User: The target is an archaeal Roadblock/LAMTOR2 domain-containing protein, and the binder is a nanobody. Where do they meet?

Target sequence: MSFHRFEPVMEKRLIDDLLALEGVICASLISPDGFAIESSGAKNDLSSMVNLFDLRPQNSMLTTVGENGTLIGIKLDSNHVIAVRCQVSCNLGLIRIELKKVAKSMYSIL

Starting nanobody: DVQLQASGGGSVQAGGSLRLSCVASQNNVFSYAAGWYRQVPGSQRERVALIGEDRTLYAGSVEGRFTISRDNAKNSIYLQMNNLKPEDSAVYYCRAVYNNEYWGQGTQVTVSS

Predicted structure:
């Protein structure tokens, strides 16, 4: 009898992995109802990304630039949203790639 | 105007220990998230340890040997590094994520065989 390692990829670990990226100052998993399920980093209101996806329902990834940096979000088939806020000088290409990887992993958990 | 000052680096033989410190110039800078990163010349800077409000995360290569900690009264974070290996040699940078992202200037760790 072999033991499977029961350290499933957890929501908390995946969100912390996003925060660990240079330039990312907060990361959140947001329910379809707009509640943060898991958050990491600076206190921030990322739930507004749900409203942006409601306005653009055919988009699965959105980026918005503001005074307080850049918000990037990805909407899962479950209508959960994974979002980060990053500094203006961050590597957006790398952050988008990593966000997509986390989304794939999160999808297999949800 | 937030400044992070890293210190505690030095030379040590394999198997030895060092404790790194990082002091912030303002209160509450380490209250949300902070971490230690390291960089070897010619490579990308890599995550070593992250400390959040209620949890910690370590790179697999250092888990069990390194411990990140925080002392909010001293506006400081620490990295206790035990059982050091030559591959731990790098410049170590502290990071804070408060209202923005802040980085220390780095402290050199050199581990000889």
């Amino acid at each position: 009898m072999s033991f499977h390692r029961f350290e499933p990829v957890m929501e908390k670990r995946l969100i912390d992995d996003l925060l660990a990226l240079e330039g990312v100052i907060c990361a959140s998993l947001i329910s379809p109802d707009g509640f943060a399920i898991e958050s990491s980093g600076a206190k921030n209101d990322l739930s507004s990304m749900v409203n942006l996806f409601d306005l653009r329902p055919q988009n699965s990834m959105l980026t918005t630039v503001g005074e307080n940096g850049t918000l990037i979000g990805i909407k899962l088939d479950s209508n959960h949203v994974i979002a980060v806020r990053c500094q203006v000088s961050c590597n957006l290409g790398l952050i988008r790639i990593e966000l997509k990887k986390v989304a794939k992993s999160m999808y297999s958990i949800l | 105007d937030v400044q992070l000052q890293a210190s505690g680096g030095g030379s040590v033989q394999a198997g030895g220990s060092l404790r790194l410190s990082c002091v912030a110039s303002q209160n509450n800078v380490f209250s949300y998230a902070a971490g230690w990163y390291r960089q070897v010349p010619g490579s990308q800077r890599e995550r070593v340890a992250l400390i959040g409000e209620d949890r910690t995360l370590y790179a697999g290569s250092v888990e069990g040997r390194f411990t990140i900690s925080r002392d909010n009264a001293k506006n400081s974070i620490y990295l206790q590094m035990n059982n050091l290996k030559p591959e731990d040699s790098a410049v170590y940078y502290c990071r804070a994520v408060y209202n923005n992202e802040y980085w220390g200037q780095g402290t050199q760790v050199t581990v000889s065989s």

Advisor: The site spans a target helix carrying K12, R13, D16, D17, L19 and A20, the stretch from L21 to I25, another from S39 to K43, and Q87. Numbering runs sequentially along each chain, without an antibody scheme. Every structure, gain, loss and neutral result here is computed rather than measured.

User: What does Y32→E do in the nanobody's CDR1?

Advisor: This candidate is predicted to bind more tightly and becomes the parent sequence, the basis for further edits. Glutamate keeps tyrosine's contacts with target A42 and K43 and adds a hydrogen bond to the K43 backbone, which may explain the gain.

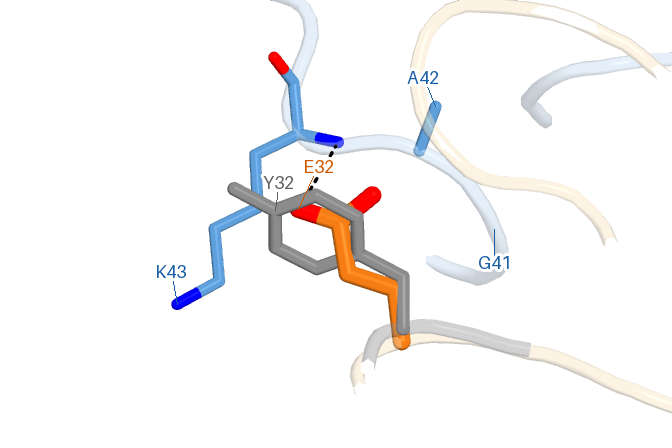
Y32→E, with the old side chain gray, the new one orange, and target G41, A42 and K43 blue. In every panel, a dashed line is a polar contact in that particular model; a bond that most other predictions lack is treated as absent in the text.

User: What about E32→H, G52→Y, R55→S and V97→I?

Advisor: A large predicted loss, with no reliable placement of the nanobody. In the parent sequence, CDR2's R55 forms salt bridges with target D16 and E38. Serine cannot replace that charge, though any of the edits could contribute.

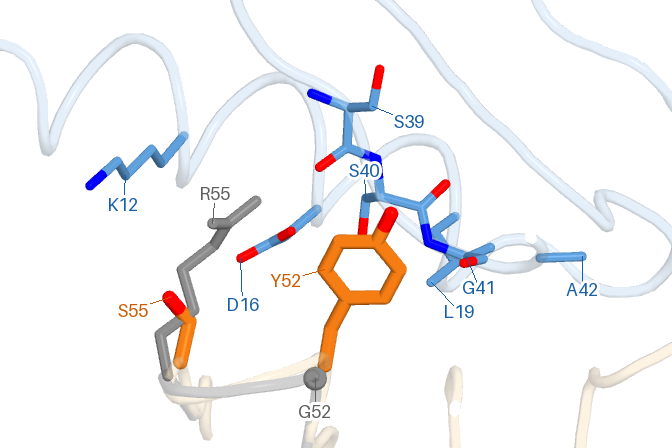
R55→S and G52→Y overlaid on the parent pose, near target K12, D16 and S39.

User: And E53→D, L57→Y, V97→P and N100→S?

Advisor: The modelled interface deteriorates sharply, leaving the pose uncertain. Binder E53 pairs with target K43, and V97 rests against target I25. Aspartate's shorter reach or proline's constraint on the CDR3 backbone might disturb these contacts.

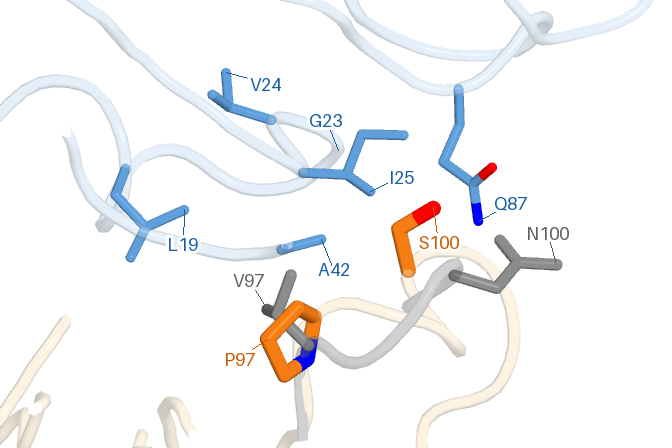
V97→P and N100→S overlaid on the parent pose, near target I25 and Q87.

User: How do E32→Y, A33→Y, E53→K and N100→S fare?

Advisor: They are expected to reduce affinity greatly, and no dependable pose emerges. Binder A33 sits against target G41, where tyrosine may not fit, while lysine at 53 could repel target K43.

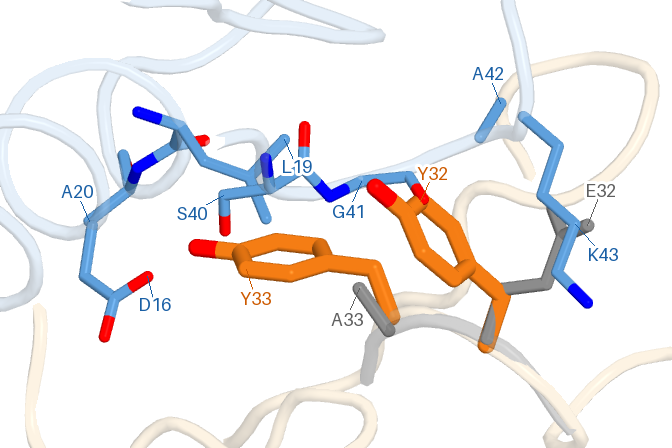
E32→Y and A33→Y overlaid on the parent pose, near target G41, A42 and K43.

User: What follows from E53→R, L57→F, R95→E and N100→S?

Advisor: Much weaker predicted binding, without a trustworthy pose. CDR3's R95 hydrogen-bonds to the backbone of target L19, L21 and V24. Glutamate cannot donate those bonds, one plausible cause among several.

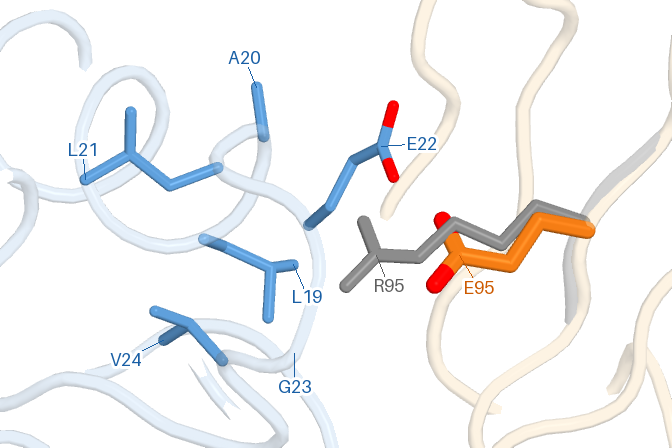
R95→E overlaid on the parent pose, near target L19, L21 and V24.

User: What about N99→D alone?

Advisor: The predicted loss is large, and the pose becomes unclear. This CDR3 asparagine only grazes target I25 and A42, so its contacts don't explain the result.

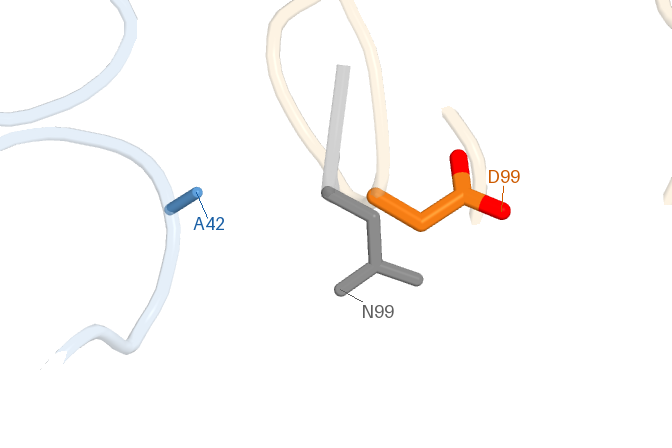
N99→D overlaid on the parent pose, near target A42.

User: And L57→D, R95→N, N100→G and E101→H?

Advisor: This candidate is predicted to bind far more weakly, with no settled placement. Asparagine probably cannot span R95's bonds to the target backbone, and histidine may lose E101's hydrogen bond to the backbone of target G23.

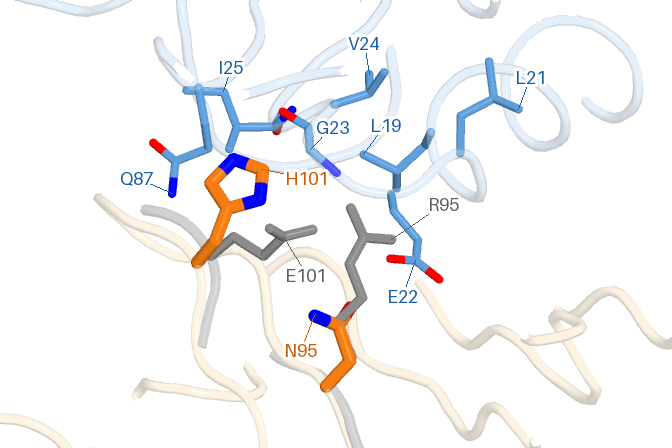
E101→H and R95→N overlaid on the parent pose, near target L21, G23 and Q87.

User: What do G52→L and E53→R do in CDR2?

Advisor: The modelled interface improves, making this the parent sequence. Leucine reaches target D16, where glycine has no steady contact. Arginine gives up the salt bridge to target K43, and binder E32 and L50 lose some packing. Leucine's added surface may outweigh those costs, but neither edit is tested alone.

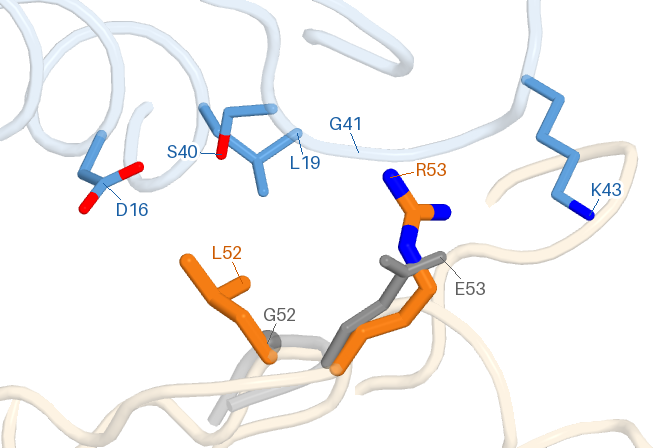
E53→R and G52→L, with target D16, G41 and K43.

User: How about R55→N and L57→Y?

Advisor: Expected affinity falls steeply, and the pose is unresolved. Neutral asparagine cannot keep R55's salt bridge to target D16, and tyrosine may crowd the spot where L57 meets that aspartate.

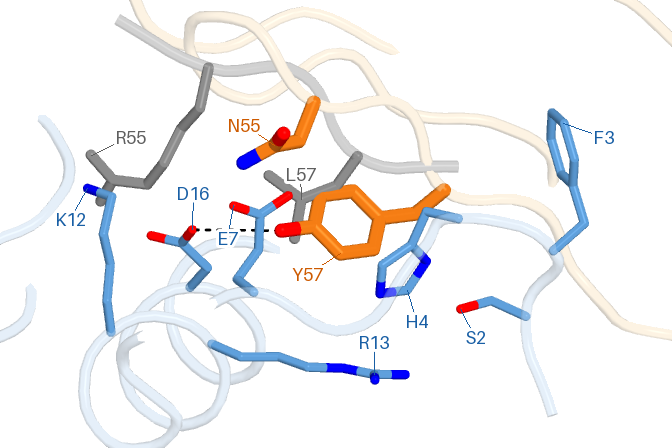
L57→Y and R55→N, with target K12, R13 and D16.

User: And L57→R by itself?

Advisor: Predicted binding is essentially unchanged, so the parent sequence keeps leucine. Arginine adds a salt bridge to the existing contact with target D16 but lies close to target R13. Attraction and repulsion may cancel.

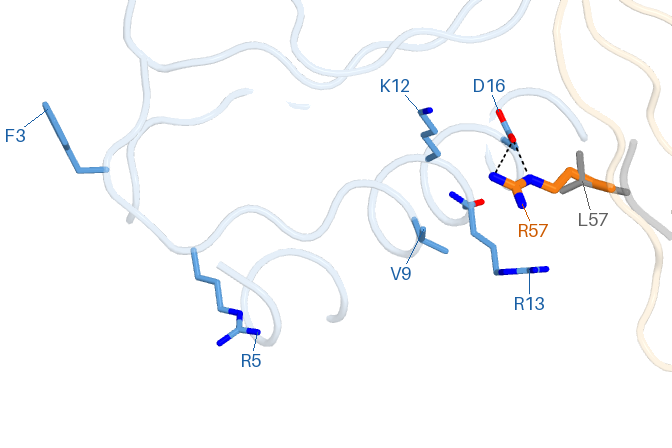
L57→R, with target R13 and D16.

User: What happens with R55→S, L57→P, V97→I and N99→L?

Advisor: The modelled interface deteriorates badly. Serine offers target D16 a hydrogen bond in place of a salt bridge, and proline loses contact with it. These losses may outweigh isoleucine's broader packing on target L19, I25 and A42. Binder L99 hardly touches the target.

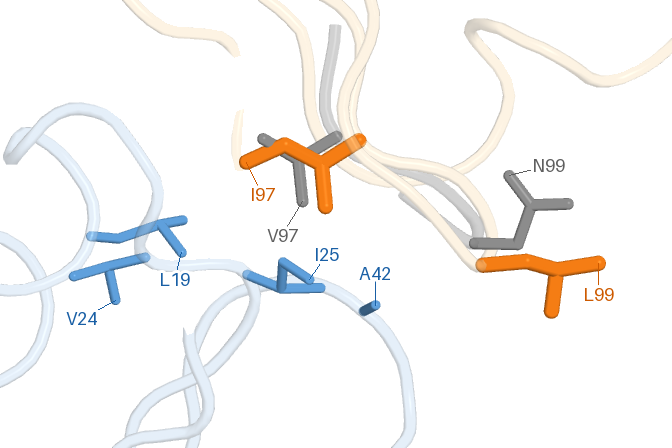
V97→I and N99→L, with target L19, I25 and A42.

User: What about L57→E and Y98→F?

Advisor: A large predicted loss, with a shifted pose. Position 57 trades packing on target D16 for a negative charge near target D17, which suggests repulsion. CDR3 position 98 makes only glancing contact with either ring.

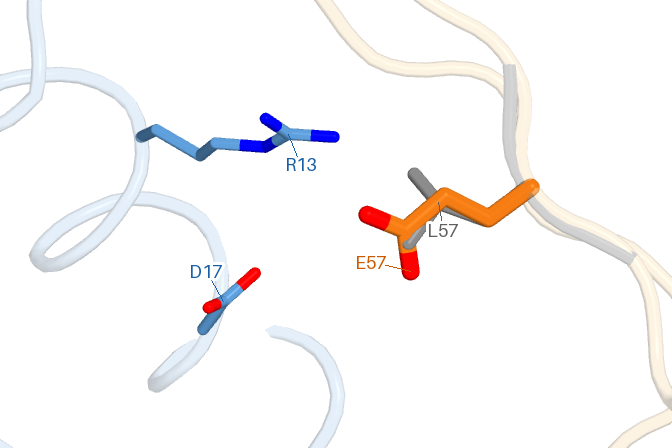
L57→E near target R13 and D17, with the parent overlaid on the new pose.

User: And A33→Y with R95→F?

Advisor: Binding is predicted to be much weaker, with no credible pose. Phenylalanine cannot make arginine's hydrogen bonds to the target backbone, and tyrosine may be too bulky where A33 brushes target L19 and G41.

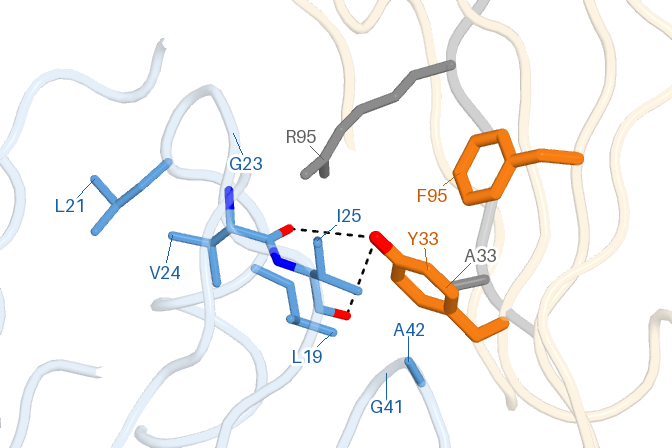
A33→Y and R95→F, with target L19, L21, V24 and G41.

User: How do A59→N and E101→N fare?

Advisor: They are expected to reduce affinity sharply, and placement is unreliable. Binder A59 has no steady target contact, whereas E101 hydrogen-bonds to target G23 and Q87, making the lost carboxylate the likelier cause.

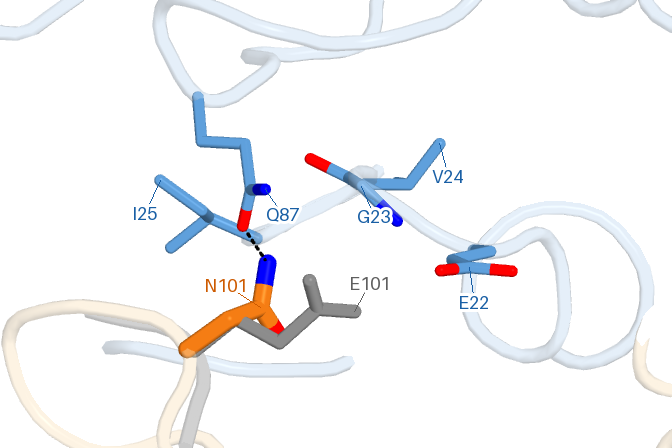
E101→N, with target G23 and Q87.

User: What do E32→Y, T56→I, L57→M and Y58→N do?

Advisor: They are expected to enhance affinity, and this candidate becomes the parent sequence. The pose shifts, and the restored tyrosine lies along target S40, G41 and A42, replacing glutamate's contact with K43. Binder A33 gains packing on target L19, Y37 on target E22, and L52 moves from target D16 to D17. Position 57 leaves D16 and only skims D17, while 56 and 58 still lack steady contacts. The gain may reflect the overall fit, since no edit is isolated.

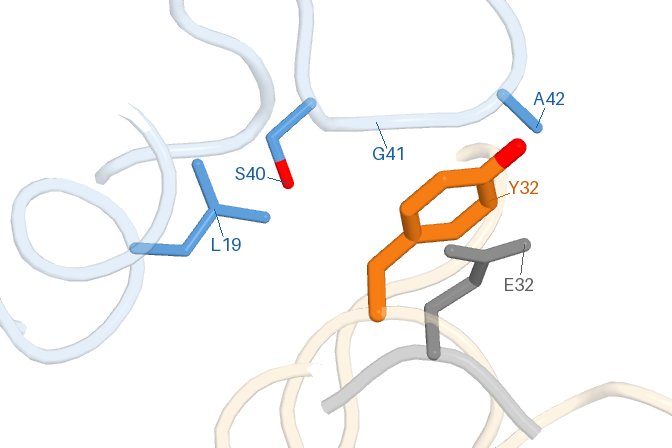
E32→Y near target S40, G41 and A42, with the earlier binder overlaid on the new pose.

User: What about E101→D?

Advisor: The predicted loss is large, leaving no dependable pose. Aspartate keeps the charge but is one carbon shorter, so reaching the backbone of target G23 probably requires glutamate's length.

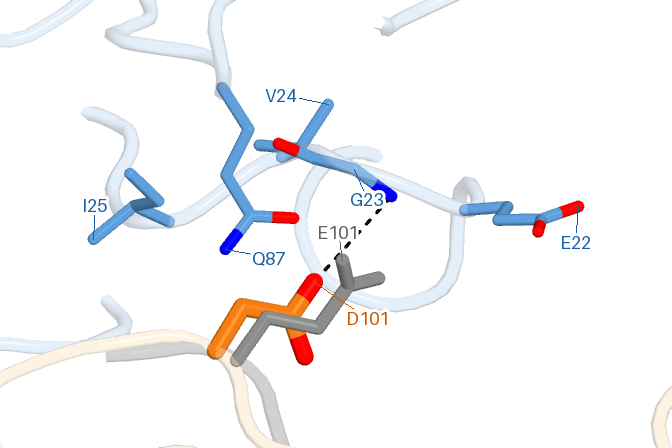
E101→D, with target E22, G23 and V24.

User: And E101→K?

Advisor: This candidate is predicted to bind far more weakly and cannot be placed reliably. Lysine has length but cannot accept a hydrogen bond from target G23, suggesting that the carboxylate matters too.

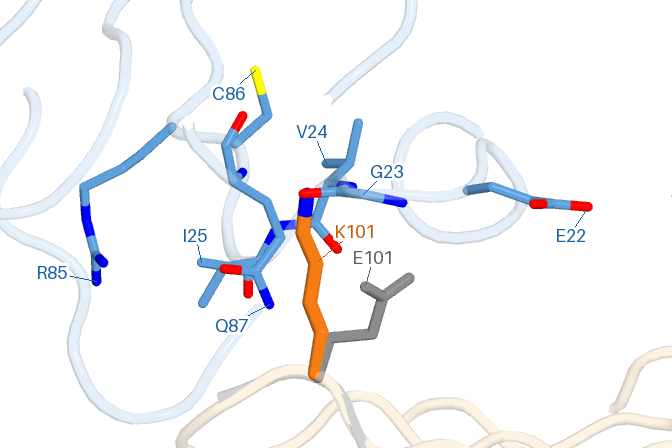
E101→K overlaid on the parent pose, near target G23 and Q87.

User: What follows from Y32→F, R53→S, R95→W and E101→S?

Advisor: The modelled interface deteriorates severely, with no clear pose. In the parent sequence, R53 now forms a salt bridge with target D16 and a hydrogen bond to the target's S39 backbone. Replacing it along with R95 and E101 probably removes several polar anchors at once.

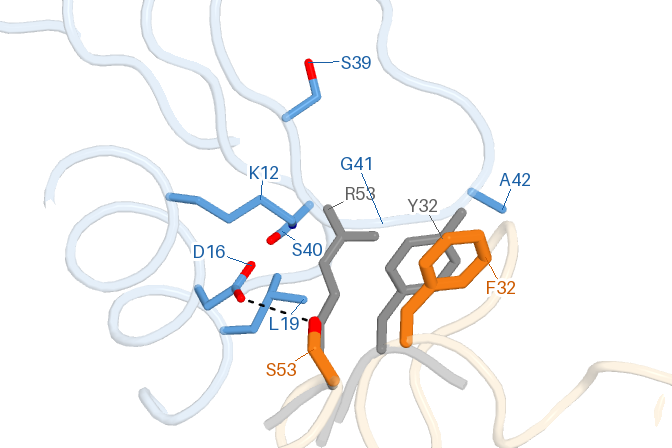
R53→S and Y32→F, with target D16, S39 and G41.

User: How about A33→G, R53→E, I56→T and N99→D?

Advisor: The candidate is predicted to bind more weakly. Glycine keeps little of alanine's packing on target L19, and glutamate loses R53's contacts with target K12, D16 and S39. Binder R55 picks up a salt bridge to D16, perhaps softening the loss. Positions 56 and 99 still make little or no contact.

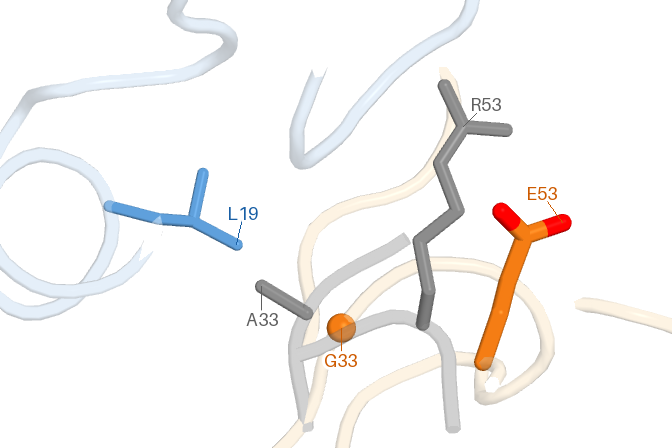
R53→E and A33→G with target L19, the parent overlaid on the new pose.

User: Which design is best overall, and what does this target want?

Advisor: The best carries G52→L, E53→R, T56→I, L57→M and Y58→N, with position 32 back to tyrosine. It is predicted to bind much more tightly than the start, with a confidently modelled interface.

Final nanobody: DVQLQASGGGSVQAGGSLRLSCVASQNNVFSYAAGWYRQVPGSQRERVALILRDRIMNAGSVEGRFTISRDNAKNSIYLQMNNLKPEDSAVYYCRAVYNNEYWGQGTQVTVSS

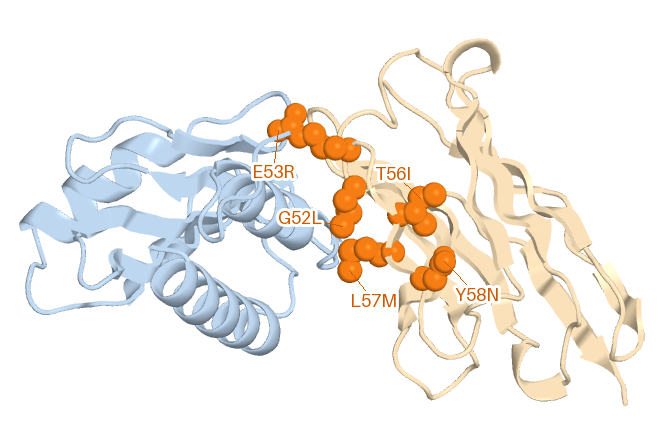
The final complex, with the target pale blue, the binder pale orange and side chains that differ from the start as orange spheres.

The predictions favor long polar side chains that bond to the target backbone from L19 to V24: binder R95 and E101. Single edits support E101 directly, while R95 changes only alongside other positions.

They also favor CDR2 arginines facing the helix's acids, with binder R53 on target D16 and R55 on target D17, and L52 packing nearby. Aromatic Y32 and Y98 cover the target around A42, while small A33 and hydrophobic V97 meet target L19. Framework Y37, R45 and W103 surround target E22, though no edit tests them.

The predictions argue against shortening E101 or changing its charge and, less directly, against replacing R55 or R95, adding bulk at 33, or placing an acid at 57. Both candidates with aspartate at 99 also lose predicted affinity, so a position with little contact is not necessarily free to change.